Interviewer: A lone arginine sits beside a cluster of oily side chains at this site on an AcrR-family transcriptional regulator from Clostridiaceae.

The target is: MKQKTNRIAEQSKKWLVQALLDLMREKPYSSISVKEIADRAQLSRRTFYRNFKIKEDLLSEYFNYLFEDYTESLKELTVLSINDVLITYFEFWNKHINELKLLKQNHLFYLIMEQANSFIPNINKFENVKWHDYDNHTEEEYIGLYSIGGLWNVLSNWIDRTDRQSPQEMAQIIIKAFRNFSKSI

The starting minibinder is: MSEKKRRIAFLFAFLAFYLAIHNFLNDDDDNIEEATPVHRELLEVVDDPDGTEEDMFRLVREYMER

In silico complex, binder last:
Amino acid sequence: MKQKTNRIAEQSKKWLVQALLDLMREKPYSSISVKEIADRAQLSRRTFYRNFKIKEDLLSEYFNYLFEDYTESLKELTVLSINDVLITYFEFWNKHINELKLLKQNHLFYLIMEQANSFIPNINKFENVKWHDYDNHTEEEYIGLYSIGGLWNVLSNWIDRTDRQSPQEMAQIIIKAFRNFSKSI
Amino acid sequence: MSEKKRRIAFLFAFLAFYLAIHNFLNDDDDNIEEATPVHRELLEVVDDPDGTEEDMFRLVREYMER
């Protein structure tokens, strides 16, 4: 009973998320109502409010699906090299390029990174270890955050190109650019 | 997926990227072999129903302090 109820609820969430994405292909996000979303999913508004408070919660759930799928792609790596991590990054987002463009058209693209950042560890959880240990971990933490933000900005521009480089080419370009930059400093 | 499991999954993705950058900045081909064991230990925490964010931080910290 409980497992069957959980599957039904999860399936309803997926149908509602897909309904929102389908409607966004037809009209601006701001003009889409909860009623339209529920009707498109062939569900009631009561079913919508059982799972979510506002339509923005659907975006948040969709982003969680993306992050879960991205994490699964990283789990498949046997070697954790910067080259393979970057290839995985561009390959993953390229698979979702049409949805990313749709979000960008609706001025929602930035929300993906804002939600990802909300899951990044609170620096204070490391307080007792990092402060005793100095500066290497602090600097590396900030370079990690810098790099994630920079990659997201590169992705934003890359998806708009008509002659996009392959994910492998992008990884090589970024590695080379970063090495050249660090040598100039 | 529960909220806690989602946080642990995101932490895995963040730490995998963090480790890759760390190894790249140290410019040491041997780090690829060392990163592989830590990566697998992190996966074990992610797949463990009792796995915690602190377990993951401890694993990375111990690797970084070598």
């Amino acid at each position: 009973m409980k497992q069957k109820t959980n599957r039904i609820a999860e399936q309803s969430k997926k149908w509602l998320v897909q309904a929102l994405l389908d409607l966004m292909r037809e009209k601006p996000y701001s003009s889409i109502s909860v009623k339209e979303i529920a009707d498109r999913a062939q569900l009631s508004r009561r079913t919508f409010y059982r799972n979510f408070k506002i339509k923005e919660d659907l975006l948040s759930e969709y982003f969680n699906y993306l992050f879960e799928d991205y994490t699964e792609s990283l789990k498949e790596l046997t070697v954790l090299s910067i080259n393979d991590v970057l290839i995985t990054y561009f390959e993953f987002w390229n698979k979702h390029i049409n949805e990313l463009k749709l979000l960008k058209q609706n001025h929602l693209f930035y929300l993906i990174m804002e939600q990802a950042n909300s899951f990044i560890p609170n620096i204070n959880k490391f307080e007792n270890v990092k402060w005793h240990d100095y500066d290497n971990h602090t600097e590396e933490e900030y370079i990690g955050l810098y790099s994630i933000g920079g990659l997201w900005n590169v992705l934003s521009n890359w998806i708009d190109r008509t002659d996009r480089q392959s994910p492998q080419e992008m990884a090589q370009i970024i590695i080379k650019a970063f090495r050249n930059f660090s040598k100039s400093i | 997926m529960s909220e806690k499991k989602r946080r642990i999954a995101f932490l895995f993705a963040f730490l995998a990227f963090y480790l890759a950058i760390h190894n790249f900045l140290n410019d040491d081909d041997d780090n690829i072999e060392e990163a592989t064991p830590v990566h697998r230990e992190l996966l074990e925490v992610v797949d463990d129903p009792d796995g915690t964010e602190e377990d993951m931080f401890r694993l990375v910290r111990e690797y970084m302090e070598r």

What kind of evidence do we have?

Designer: The complexes are computer models, and every binding outcome is predicted from them, not measured.

Interviewer: Take A20Y, in the binder's first helix, where Ala20 rests against target Ile82 and Val85. Stronger binder, weaker binder, or no change?

Designer: Predicted to be much weaker, with no reliable bound arrangement. Tyrosine is probably too large for the space. The starting design remains the parent, the design each swap builds on.

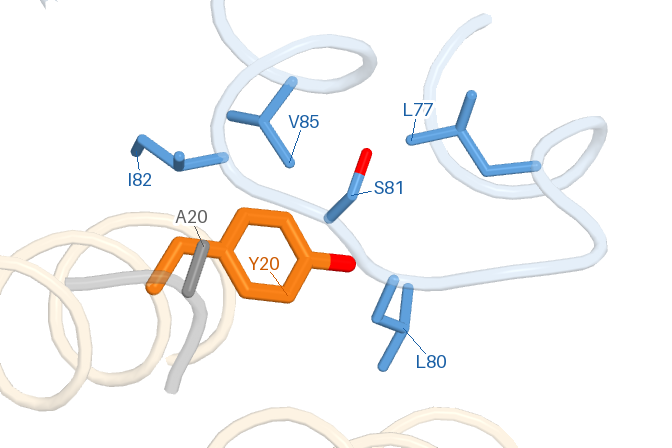
A20Y near target Ile82 and Val85, with the old side chain gray, the new one orange and target residues blue. Here and below, any dashes link polar atoms that lie close in one sampled model; some don't hold up in repeat predictions, and the text doesn't count them.

Interviewer: Binder Glu65, in the third helix, grazes target Tyr134. Does E65Q undermine the parent?

Designer: No, predicted binding keeps pace, though the swap isn't kept. Glutamine finds no lasting contact, and a few contacts elsewhere drop away without evident cost.

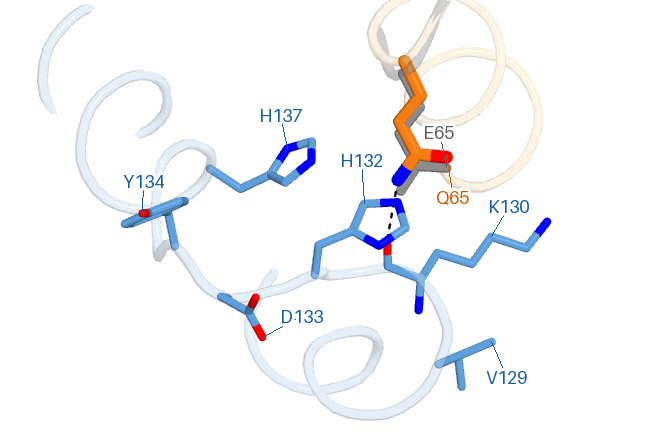
E65Q near target Tyr134 and His137.

Interviewer: Binder Tyr18, in the first helix, lies against target Glu140. What's the verdict on Y18R?

Designer: Favorable: stronger predicted binding, and this variant becomes the parent. Arginine only brushes target Glu140, Glu141 and Gly144. No salt bridge appears, but its positive charge may suit that acidic patch.

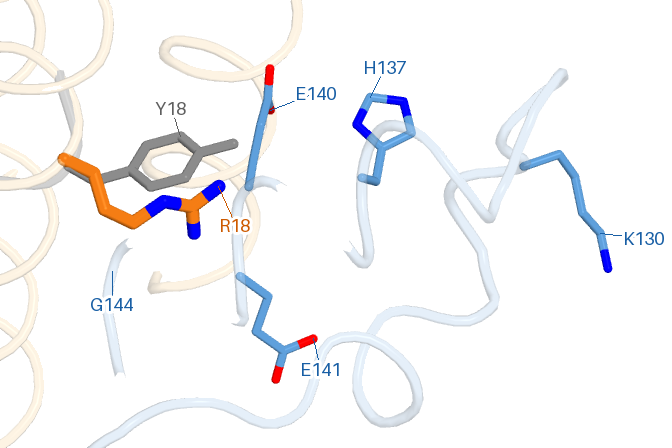
Y18R near target Glu140, Glu141 and Gly144.

Interviewer: Now A9I with M56Q. Binder Ala9, in the first helix, makes a backbone hydrogen bond to target Thr71, while third-helix Met56 has no regular target partner. Stronger, weaker or unchanged?

Designer: Much weaker in the prediction, so the parent stays. The model settles on no dependable complex, leaving no contacts to show which swap is responsible.

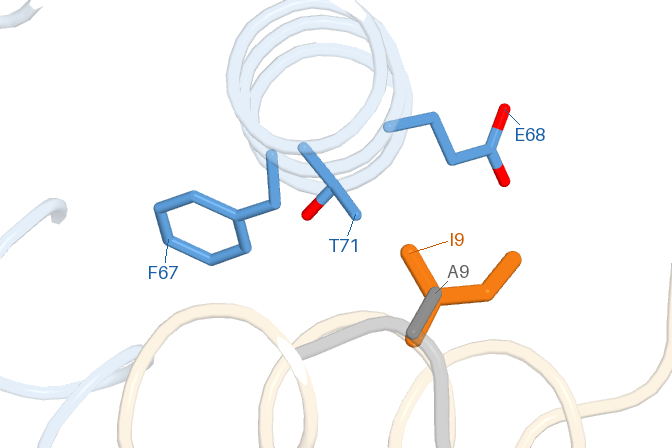
A9I near target Phe67, Glu68 and Thr71.

Interviewer: Binder Leu19, in the first helix, leans on target Leu80. Does L19I set the parent back?

Designer: No, modelled binding holds level, and the parent is retained. Isoleucine touches the same leucine, suggesting either hydrophobic shape serves.

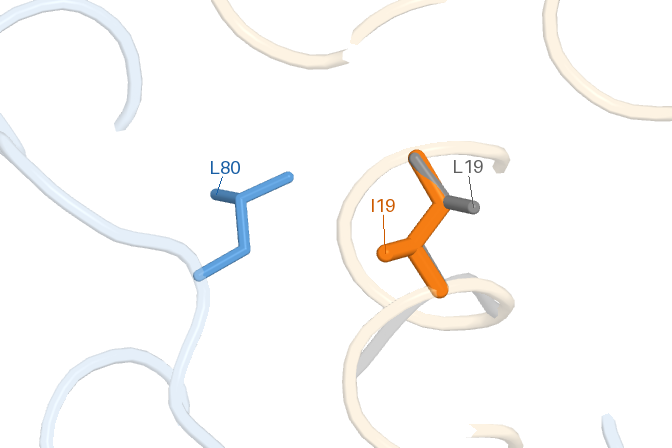
L19I beside target Leu80.

Interviewer: What's the verdict on A13P with M64F? The binder's first-helix Ala13 meets target Tyr70, and its third-helix Met64 meets target Glu140.

Designer: Unfavorable: weaker predicted binding, so neither is kept. Both contacts persist, and proline also reaches target Leu74. Proline lacks the backbone hydrogen a helix relies on and may distort this one, but the swaps' effects can't be separated.

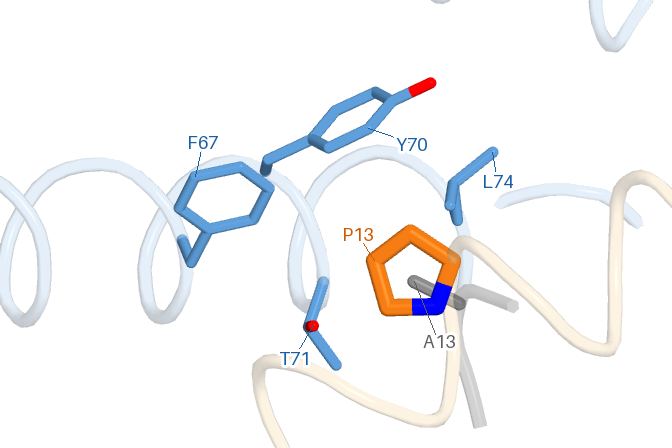
A13P near target Tyr70 and Leu74.

Interviewer: Binder Phe57, in the third helix, sits against target Pro121 and Phe126. Is F57R stronger, weaker or the same?

Designer: Weaker, as computed, and it is dropped. Arginine keeps Pro121 but trades Phe126 for target Lys125. Losing aromatic packing while bringing positive charges together probably explains it.

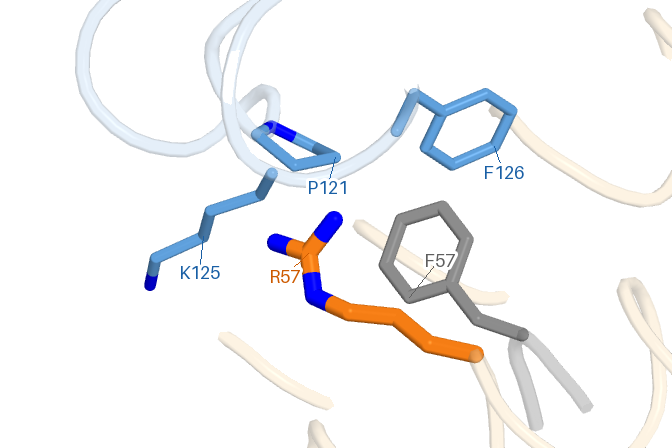
F57R near target Pro121, Lys125 and Phe126.

Interviewer: In the binder's first helix, Ile8 makes no consistent target contact, while Phe24 nestles among target Ile82, Ile175, Phe178 and that lone arginine, Arg179. Does I8L with F24D undermine the parent?

Designer: Yes, predicted binding falls, and the parent stands. Leucine stays off the target. Aspartate keeps Ile82 and forms a salt bridge with Arg179, but loses Ile175 and Phe178. Lost hydrophobic packing is a plausible cause, though this pair doesn't isolate it.

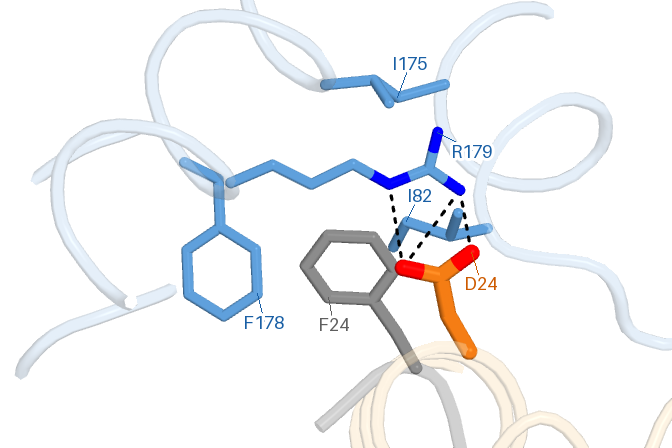
F24D among target Ile82, Ile175, Phe178 and Arg179.

Interviewer: Binder Met1, at the chain's start, touches target Glu68, and second-helix Leu43 touches target Lys75. Your verdict on M1L with L43F?

Designer: Unfavorable: binding is expected to weaken, so both are discarded. Each new side chain keeps its partner, and the small shifts elsewhere don't clearly explain the decline.

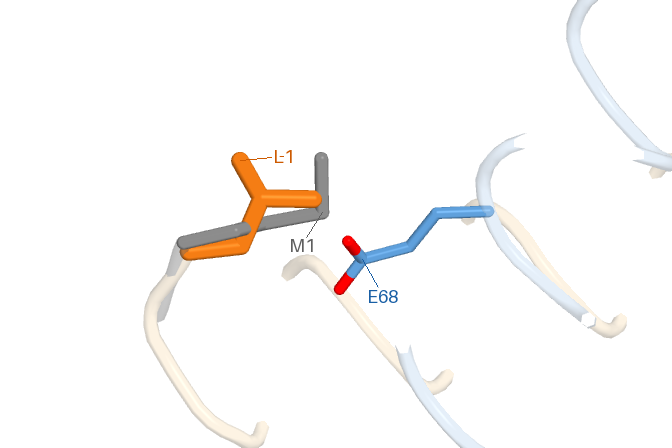
M1L beside target Glu68.

Interviewer: Binder Phe10, in the first helix, presses on target Ala116, Phe119 and Ile120. Where does F10G fall: stronger, weaker or unchanged?

Designer: Weaker by prediction, so Phe10 stays. Glycine merely skims target Thr71 and Phe119. Removing the ring likely leaves a hydrophobic gap, and glycine may also loosen the helix.

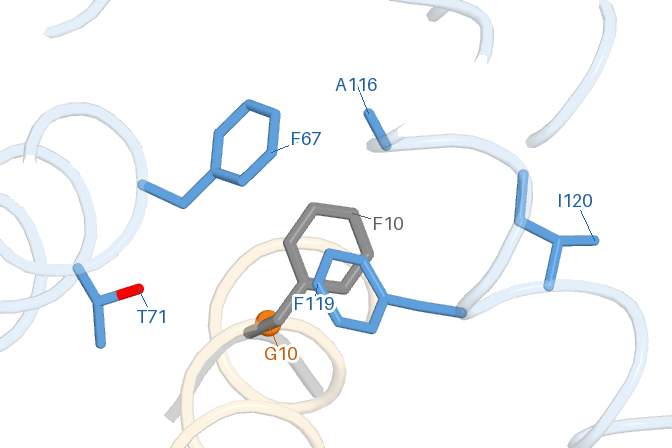
F10G near target Ala116, Phe119 and Ile120.

Interviewer: Return to binder Ala9 and its backbone bond to target Thr71. Does A9I alone undercut the parent?

Designer: No, it keeps pace in predicted binding, without being adopted. Isoleucine preserves the bond and lies against target Glu68 and Thr71. The earlier large loss therefore seems to come from M56Q or the combination. Met56 may support the binder's own fold.

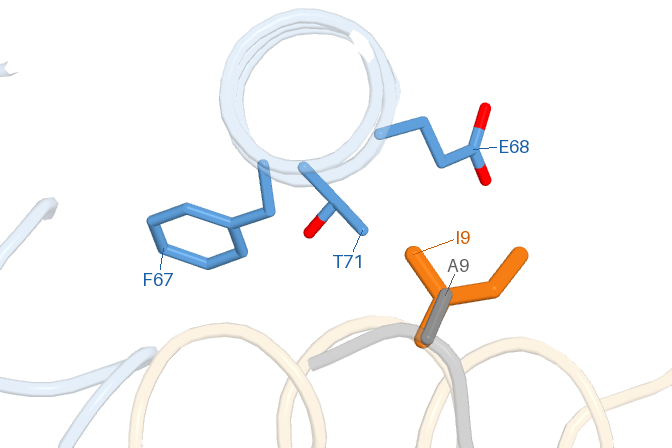
A9I near target Glu68 and Thr71.

Interviewer: Binder His39, in the second helix, hydrogen-bonds to the backbone of target Leu77 and touches Leu80. Binder Glu54, in the third, touches target Phe126. What's the verdict on H39N with E54F?

Designer: Strongly unfavorable: much weaker predicted binding, and the parent stays. The new residues preserve all those interactions, so the contacts don't explain the loss, and neither swap can be singled out.

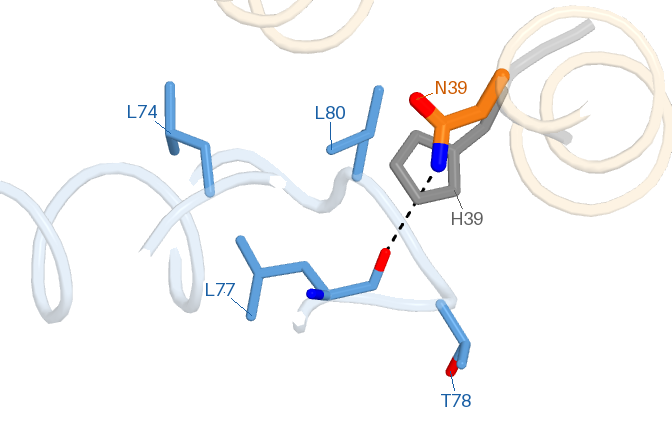
H39N near target Leu77 and Leu80.

Interviewer: Consider A16T with I32Q. The binder's first-helix Ala16 rests on target Leu80, and its loop residue Ile32 grazes target Val79. Stronger, weaker or no change?

Designer: Predicted to be much stronger, so both join Y18R in the new parent. Threonine meets target Leu74, while glutamine has no stable partner. Binder Thr36 gains a hydrogen bond to the backbone of target Leu80, and binder His39 loses its bond to Leu77. The binder may sit better along this target loop, but the credit belongs to the pair.

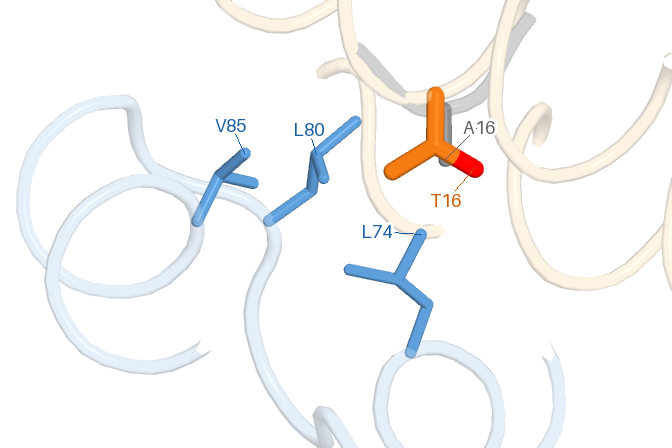
A16T near target Leu74, Leu80 and Val85.

Interviewer: Binder Phe24 still contacts target Ile82, Ile175, Phe178 and Arg179. Does F24D alone undermine this parent?

Designer: Yes, predicted binding drops sharply, so Phe24 stays. Aspartate again holds Ile82 and pairs with Arg179 while giving up Ile175 and Phe178. A salt bridge apparently cannot replace a ring in such oily surroundings.

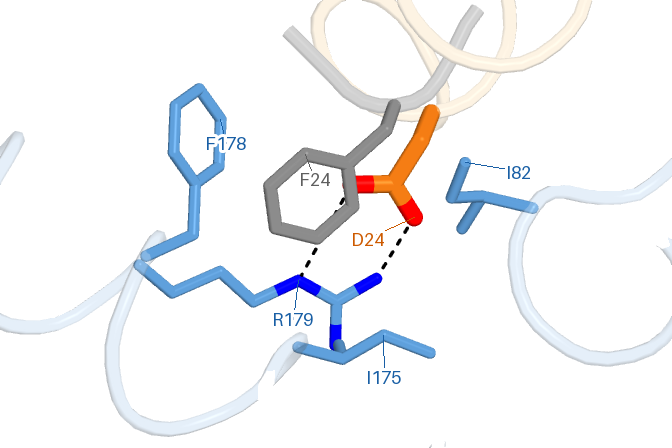
F24D beside target Ile82, Ile175, Phe178 and Arg179.

Interviewer: Binder Ala20 now sits against target Leu80, Ile82 and Val85. What's the verdict on A20E?

Designer: Unfavorable: far weaker computed binding, and it isn't kept. Glutamate touches target Leu80, Ser81 and Ile82 and hydrogen-bonds to the Ile82 backbone, but loses Val85. Binder Thr36 also loses its bond. Together with A20Y, this suggests room for only a small side chain, with burial of a charge perhaps adding to the cost.

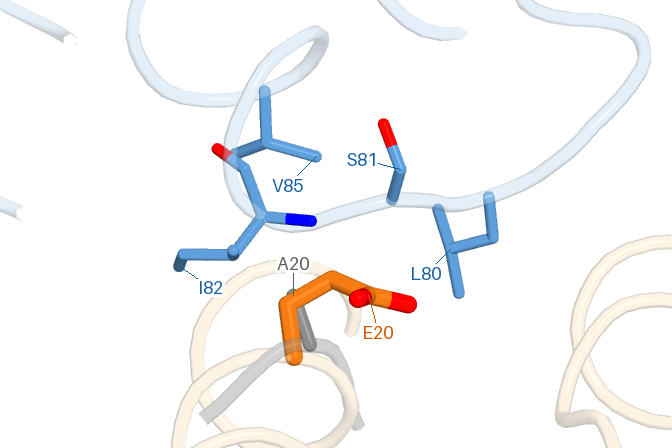
A20E near target Leu80, Ser81, Ile82 and Val85.

Interviewer: Which design comes out best overall?

Designer: The variant carrying A16T, Y18R and I32Q, predicted to bind far better than the start.

Its sequence is: MSEKKRRIAFLFAFLTFRLAIHNFLNDDDDNQEEATPVHRELLEVVDDPDGTEEDMFRLVREYMER

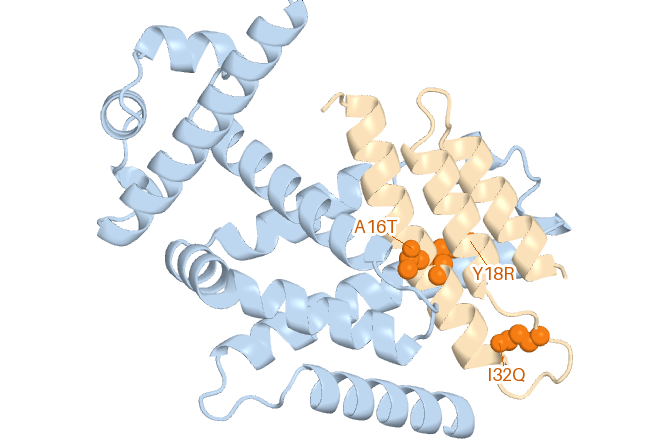
The whole final complex, with the target pale blue, the binder pale orange, and the A16T, Y18R and I32Q side chains as orange spheres.

Interviewer: So what does this target want from a binder?

Designer: The predictions favor a largely hydrophobic face on the first helix. Binder Phe10 covers target Ala116, Phe119 and Ile120, and binder Phe24 fills the patch around target Ile175 and Phe178. Binder Phe14 and Phe17 also pack into the site, and Arg6 forms salt bridges with target Glu61 and Glu68, though no swap tests them. From the third helix, binder Phe57 adds aromatic packing against target Phe126.

Around those anchors, the models favor a small alanine at binder position 20, arginine at 18 near the target's glutamates, and threonine at 16 together with glutamine at 32. Isoleucine is tolerated at 9 or 19, as is glutamine at 65. They argue against enlarging 20, stripping the ring from 10, placing positive charge at 57, or trading hydrophobic packing at 24 for a salt bridge.